Engineer: The target is an archaeal mannose-6-phosphate isomerase type II C-terminal domain-containing protein.

Target sequence: MKKKLKNYLMDQRPWGFEEILTKNEKTTVKILNIKPKKRNSLQTHKYRSEFWQILENNAKLTIGKKVIKAKPGDNFFIKKKEPHRIQALDKQVKILEISFGEFNEKDIERKEDDFGRV

Starting minibinder: SEEKRQIGKAGLKAMKVQGTPKEAISVLENFFKVGLIDPNDPVMREIVKEMAALAKEYDPKKAEKALKKLQ

Here is the predicted structure of the unmutated complex.
């Protein structure tokens, strides 16, 4: 049986799903699960920074202008306003994401999206 | 910094509850490496001990190594 966190949510997305572990306690903690061969939107936010740790399987990341091959255990800090995206390769990717600052959907600017959400 | 401290504490608290034993040791190792754990913070010290106990199910050597970093 899964352990229970007070604010736990599972949020389905066209690229996979997010497990929200905490929300707006100065931080938002999520586990992102991206389906094989899918990627989330290329996006920015003004009012929060992010930390990523790759938990499972290799990923291709966009952070700022760099495209990076990342493996489990790799860590990345993403500044406010910095474009970022995660792409899964042949296997599902699992990433620990911790945002610092206010999470607000109005703060998301999607620059590219494979699913028409721009 | 305070931002790193808050990020580290939040990640440890959440993954103590939700993480698998394998994920717990990965988080511990990497959070120490990037300076997200303050070994002098009593709250973080206690969470690290709890996560290391969980991580022993997966890798007892790495769990012990993480505990030694509190010393």
């Amino acid at each position: 049986m899964k352990k229970k966190l007070k604010n736990y949510l599972m949020d389905q997305r066209p690229w996979g799903f997010e497990e929200i572990l905490t929300k707006n306690e100065k931080t938002t903690v999520k586990i992102l699960n991206i389906k094989p061969k899918k990627r989330n939107s290329l996006q920015t936010h003004k009012y929060r920074s992010e930390f990523w740790q790759i938990l499972e399987n290799n990923a291709k990341l966009t952070i700022g202008k760099k495209v990076i091959k990342a493996k489990p255990g790799d860590n990345f800090f993403i500044k406010k306003k910095e474009p970022h995206r995660i792409q899964a390769l042949d296997k599902q990717v699992k990433i620990l994401e911790i945002s610092f600052g206010e999470f607000n959907e109005k703060d998301i600017e999607r620059k590219e999206d494979d699913f028409g959400r721009v | 910094s305070e931002e790193k401290r808050q990020i580290g504490k939040a990640g440890l608290k959440a993954m103590k509850v939700q993480g698998t034993p394998k994920e717990a040791i990965s988080v511990l190792e990497n959070f120490f490496k990037v300076g997200l754990i303050d070994p002098n913070d009593p709250v973080m010290r206690e969470i690290v001990k709890e996560m290391a106990a969980l991580a022993k199910e997966y890798d007892p050597k790495k769990a012990e190594k993480a505990l030694k970093k509190l010393q």

Analyst: The structures and binding changes are all computed predictions, not measurements.

Engineer: The binder's E3, in helix 1, hydrogen-bonds to target S49 and rests against F100. Give me a call on E3D: keep, cut, or indifferent?

Analyst: Cut; predicted binding worsens, and the candidate has no reliable placement on the target. Aspartate keeps the charge but is one carbon shorter, so it may struggle to reach S49 and cover F100.

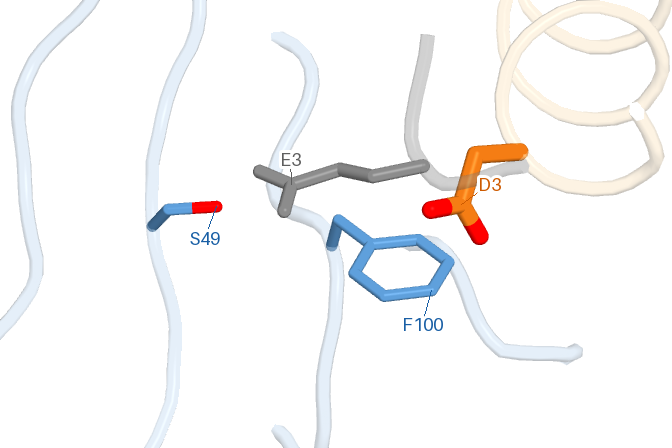
E3D overlaid on the earlier pose, with the old side chain gray, the new one orange, and target S49 and F100 blue. Here and below, any dashes link polar atoms that lie close in one sampled model; the description keeps to bonds found in a majority of the models.

Engineer: Further along helix 1, A10 touches target T27, and A14 touches target L21 and V29. Is A10V with A14G an upgrade or a downgrade?

Analyst: A large predicted downgrade, with no dependable bound arrangement. Valine may crowd T27, while glycine gives up a packing methyl group, and both favor helices less than alanine does. Either mutation could be responsible.

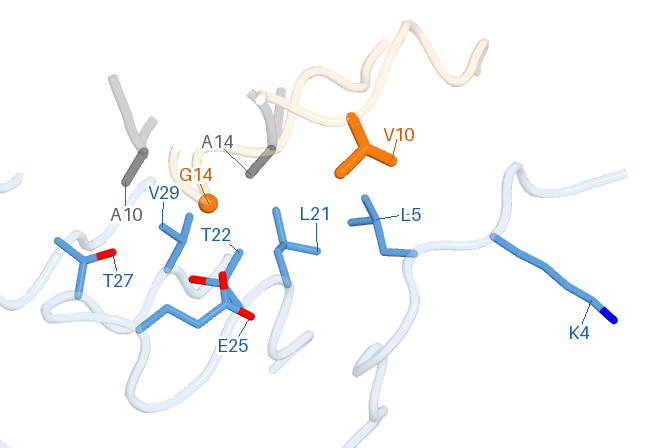
A10V and A14G on the earlier pose, near target L21, T27 and V29.

Engineer: What would you expect from A10G with K16R? The first removes the methyl touching target T27, and the second changes a helix 1 lysine with no consistent target contact.

Analyst: Expect much stronger binding, probably. This becomes the best design so far, and both mutations carry forward. G10 only grazes target T27 and V29, and R16 still has no regular partner. Binder Q6 gains contact with target K26, while binder V34 loses its packing against target N75. Glycine may let the helix settle closer, but its effect can't be separated from the arginine's.

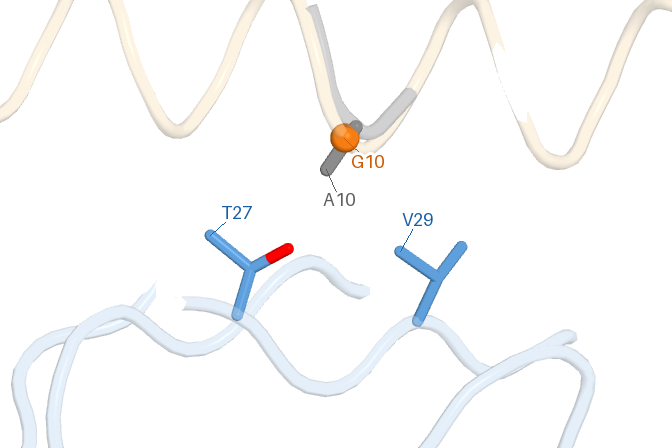
A10G beside target T27 and V29.

Engineer: I'm deciding whether to order E3A, which replaces the glutamate contacting target S49 and F100. Is it better or worse than the best design so far?

Analyst: Worse; predicted binding drops sharply, and the binder's position becomes uncertain. Alanine has no side-chain hydrogen bond to offer and little surface for F100, which probably accounts for the drop.

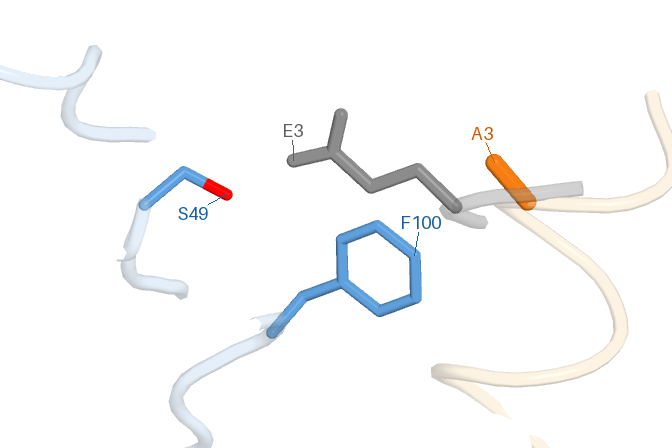
E3A superimposed on the earlier pose, with target S49 and F100.

Engineer: Besides E3 at target S49 and F100, the binder has E23 in helix 2, salt-bridged to target K94. Tell me if E3R with E23A compromises binding.

Analyst: Yes, predicted binding is badly compromised, and no trustworthy complex emerges. Arginine is longer and oppositely charged, so it may not suit the S49 site, and alanine can't form the salt bridge. This pair doesn't tell us what the bridge alone is worth.

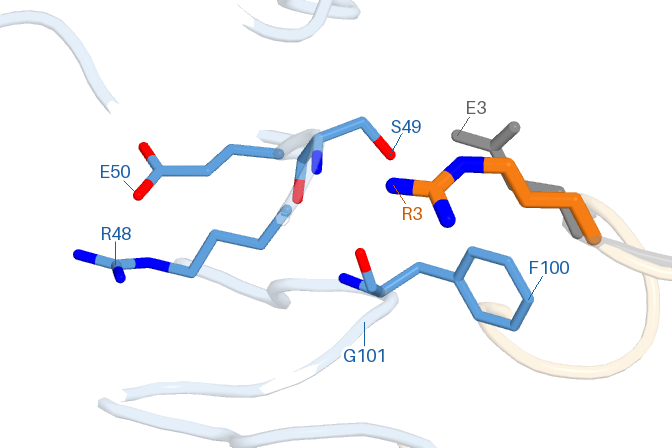
E3R on the earlier pose, near target R48, S49, E50 and F100.

Engineer: I7, in helix 1, nestles against target F51, I98 and F100. Would I7F be a gain or a loss?

Analyst: A large predicted loss, leaving the new contacts uncertain. Phenylalanine is hydrophobic too, but its broad, rigid ring probably doesn't fit a space that suits branched isoleucine.

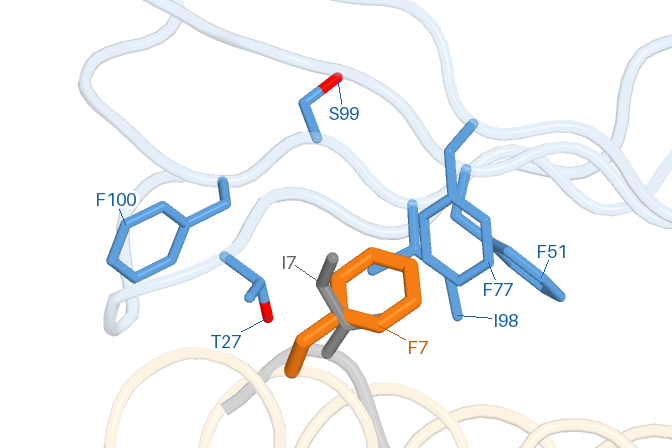
I7F overlaid on the earlier pose, among target F51, I98 and F100.

Engineer: V27, in helix 2, only brushes target Q53, L55 and L96. Your call on V27F: keep, cut, or indifferent?

Analyst: Cut; modelled binding worsens greatly, with no convincing placement. Light contact needn't mean spare room, and the ring may push helix 2 away from the target's strands.

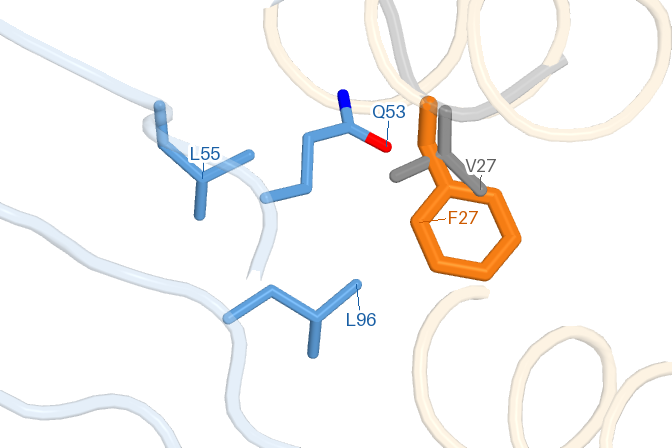
V27F on the earlier pose, facing target Q53, L55 and L96.

Engineer: Its neighbor S26 hydrogen-bonds with target Q53, through both side-chain and backbone interactions. Is S26H an upgrade or a downgrade?

Analyst: A steep downgrade in the prediction. H26 retains the backbone hydrogen bond with Q53, but the side-chain bond is gone. Serine's small hydroxyl probably meets Q53 at a distance and angle that the bulkier ring can't reproduce.

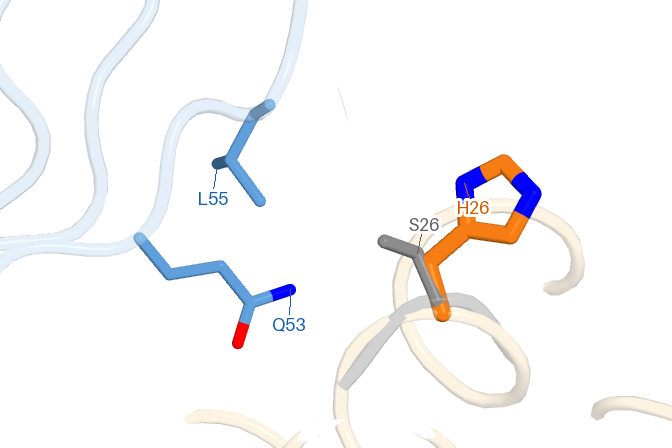
S26H beside target Q53 and L55.

Engineer: V34, in helix 2, skims target F51 and N75, while the binder's loop residue L36 lies against target F51 and F77. What would you expect from V34Y with L36Y?

Analyst: Expect much weaker binding, likely. The candidate has no well-defined docking. Two large rings with polar tips may be too much for this mostly aromatic patch, though I can't assign the damage to either one.

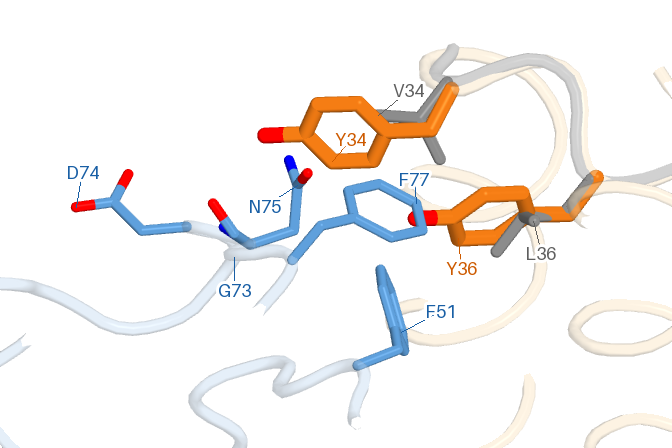
V34Y and L36Y on the earlier pose, near target F51, N75 and F77.

Engineer: G11, in helix 1, makes faint contact with target V29 and I98. If I order G11A, is it better or worse than the best design so far?

Analyst: Worse; computed binding drops a long way, and the bound arrangement is in doubt. Alanine usually stabilizes a helix relative to glycine, so I infer that this spot lies too close to the target for even a methyl group.

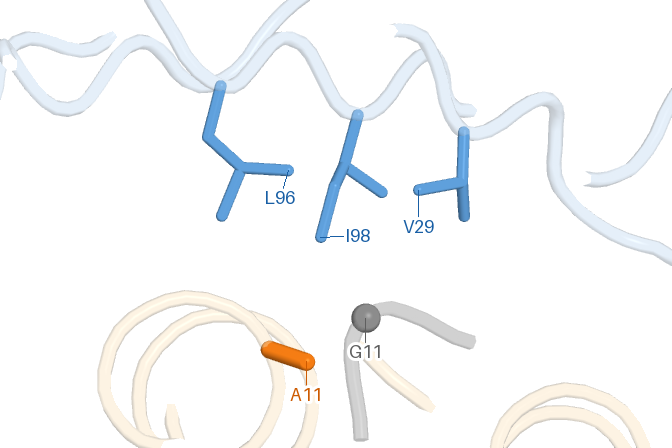
G11A with target V29, L96 and I98.

Engineer: Take that same G11, near target V29 and I98, along with A14, which sits against target L21 and V29. Tell me if G11L with A14F compromises binding.

Analyst: Yes, severely, according to the prediction, and no clear interface remains. Both mutations add bulk where the helix seems to lie close to the target. Given G11A, the leucine might be enough, so the phenylalanine's share is unknown.

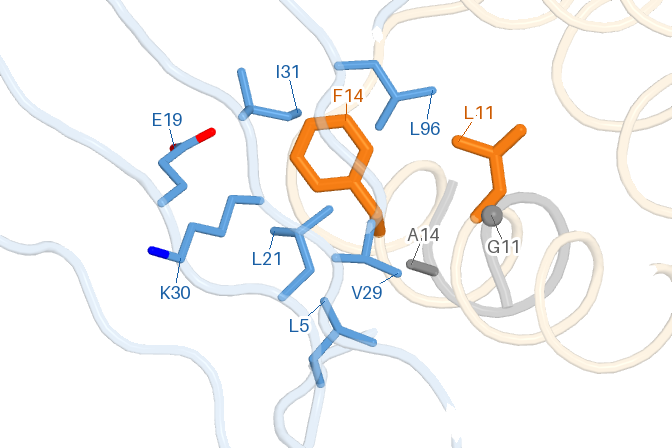
G11L and A14F on the earlier pose, near target L21, V29, I31 and L96.

Engineer: The binder's P21, early in helix 2, has no lasting contact with the target. Would P21K be a gain or a loss?

Analyst: A heavy predicted loss, without a reliable pose. The contacts don't explain it. Proline restricts the backbone and often suits the start of a helix, so it may help hold the binder's shape.

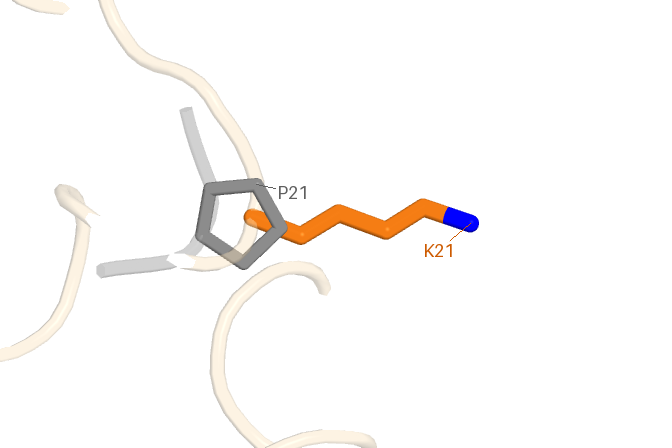
P21K on the earlier pose, with no target residue close enough to draw.

Engineer: Back to V34 and its light touch on target F51 and N75. Give me a call on V34A alone: keep, cut, or indifferent?

Analyst: Cut; expected binding is far weaker, and the placement is unreliable. Such slight contacts hardly explain that much loss. Valine may shield the edge of the hydrophobic interface or support the binder's own packing.

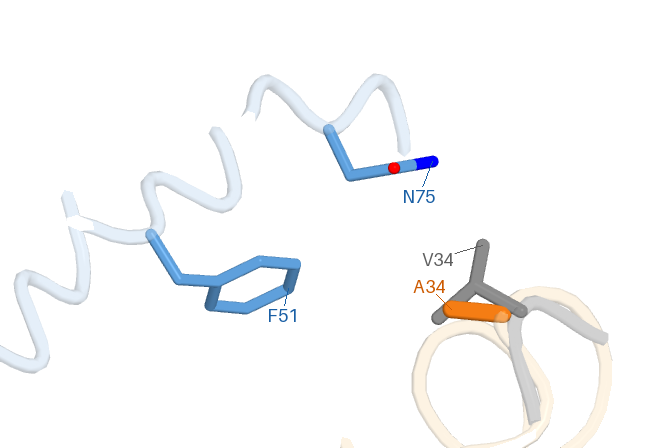
V34A overlaid on the earlier pose, beside target F51 and N75.

Engineer: E3W puts an aromatic ring where glutamate bonds to target S49 and leans on F100. Upgrade or downgrade?

Analyst: A major predicted downgrade, with no credible bound structure. Tryptophan could in principle pack against phenylalanine, but it probably can't reproduce glutamate's fit and hydrogen bond at S49.

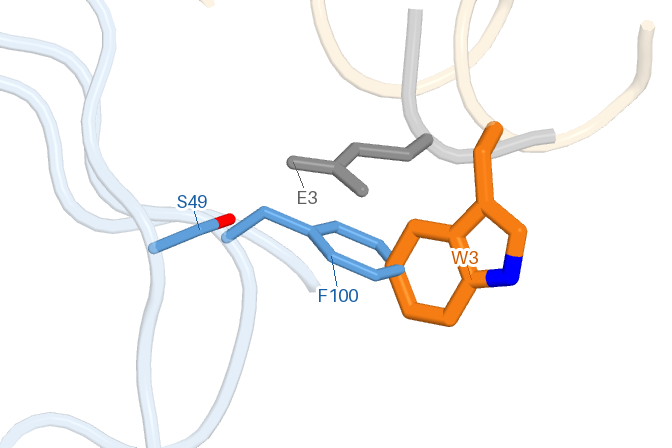
E3W on the earlier pose, with target S49 and F100.

Engineer: In helix 1, G10 grazes target T27 and V29, and Q18 rests on target Y8 and L21. What would you expect from G10A with Q18Y?

Analyst: Expect far weaker binding, likely. A10 packs against T27 again, and Y18 hydrogen-bonds to target E19 and K94 while packing against those two, L21 and I31. However, binder Q6 loses target K26, and binder M15 loses target I31. The methyl or the ring may shift the helix enough to outweigh the new bonds. The Q6 contact arrives and leaves with G10, which hints at a role for glycine without isolating it.

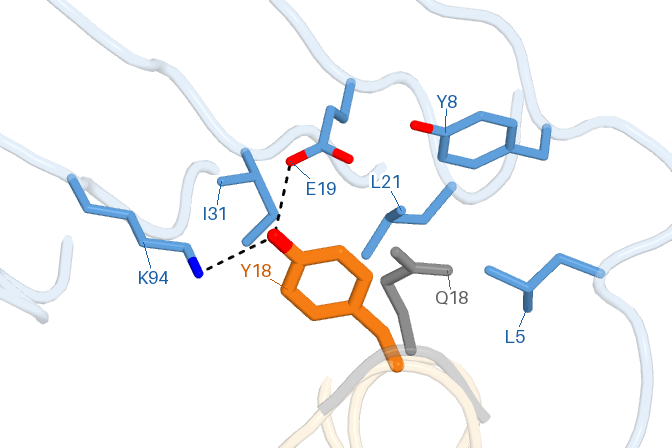
Q18Y among target Y8, E19, L21, I31 and K94.

Engineer: A24, in helix 2, has no regular target contact. I'm deciding whether to order A24I. Is it better or worse than the best design so far?

Analyst: Better; predicted binding improves, so A24I carries forward. I24 makes no steady target contact either, but neighboring E23 now packs against target L55. The larger hydrophobic side chain may fill space within the binder and adjust how helix 2 meets the target.

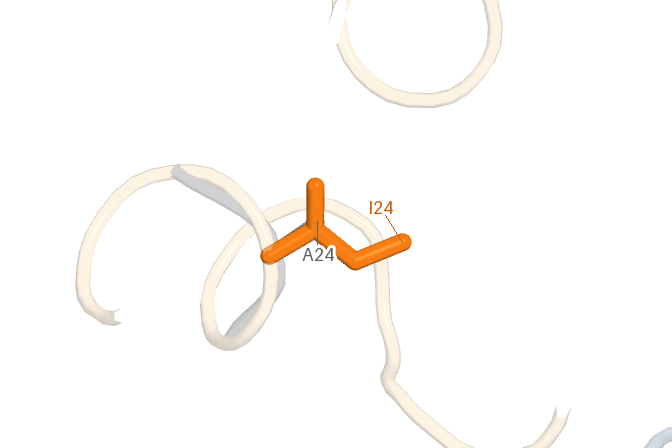
A24I, with no target residue near enough to be shown.

Engineer: With I24 in place, E3 still contacts target S49 and F100. Tell me if E3A compromises binding in this background.

Analyst: Yes, modelled binding falls steeply again, and the pose is uncertain. Whatever I24 contributes, it apparently can't make up for losing the glutamate's contacts.

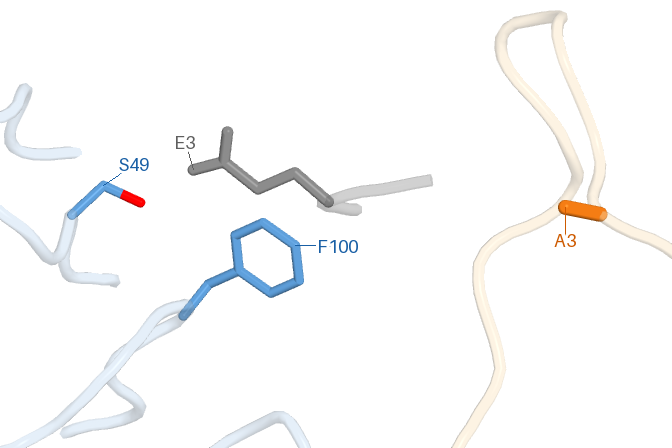
E3A laid over the earlier pose, beside target S49 and F100.

Engineer: N30, in helix 2, both hydrogen-bonds to and packs against target Q53 and N75. Would N30K be a gain or a loss?

Analyst: A large computed loss, with no dependable contacts to describe. Asparagine's compact amide can both donate and accept hydrogen bonds, which likely suits those two target amides. Lysine is longer, charged and only a donor.

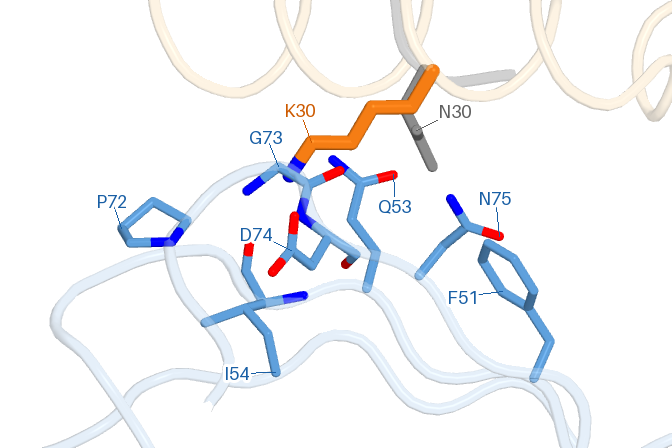
N30K on the earlier pose, near target Q53, G73 and N75.

Engineer: Which design comes out best overall?

Analyst: The one carrying A10G, K16R and A24I. It is predicted to bind far better than the start, with a confidently modelled interface.

Its sequence: SEEKRQIGKGGLKAMRVQGTPKEIISVLENFFKVGLIDPNDPVMREIVKEMAALAKEYDPKKAEKALKKLQ

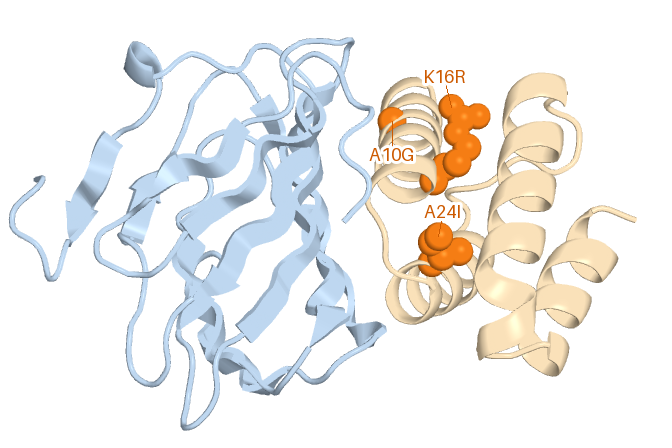
The final complex, with the target pale blue, the binder pale orange, and side chains that differ from the start as orange spheres.

Engineer: So what does this target want from a binder?

Analyst: The predictions favor two helices lying close against the target's strands. At the hydrophobic center, binder I7 and F31 share target F51 and I98, binder M15 covers target I31 and L96, and binder L36 meets target F51 and F77. The case for F31 and M15 rests on contacts alone. Helix 1 appears to need a small-residue face, most clearly glycine at 11, with G10 and A14 supported only by paired mutations.

Around that center, the predictions favor polar side chains of matching reach: glutamate at 3 for target S49, serine at 26 for target Q53, and asparagine at 30 for target Q53 and N75. Binder E23 adds a salt bridge to target K94, of unknown individual value. They also favor keeping P21 and V34 and placing isoleucine at 24, although these touch the target little or not at all. They argue against adding bulk to the contact face, especially aromatic rings, and against shortening or replacing the side chains that make those hydrogen bonds.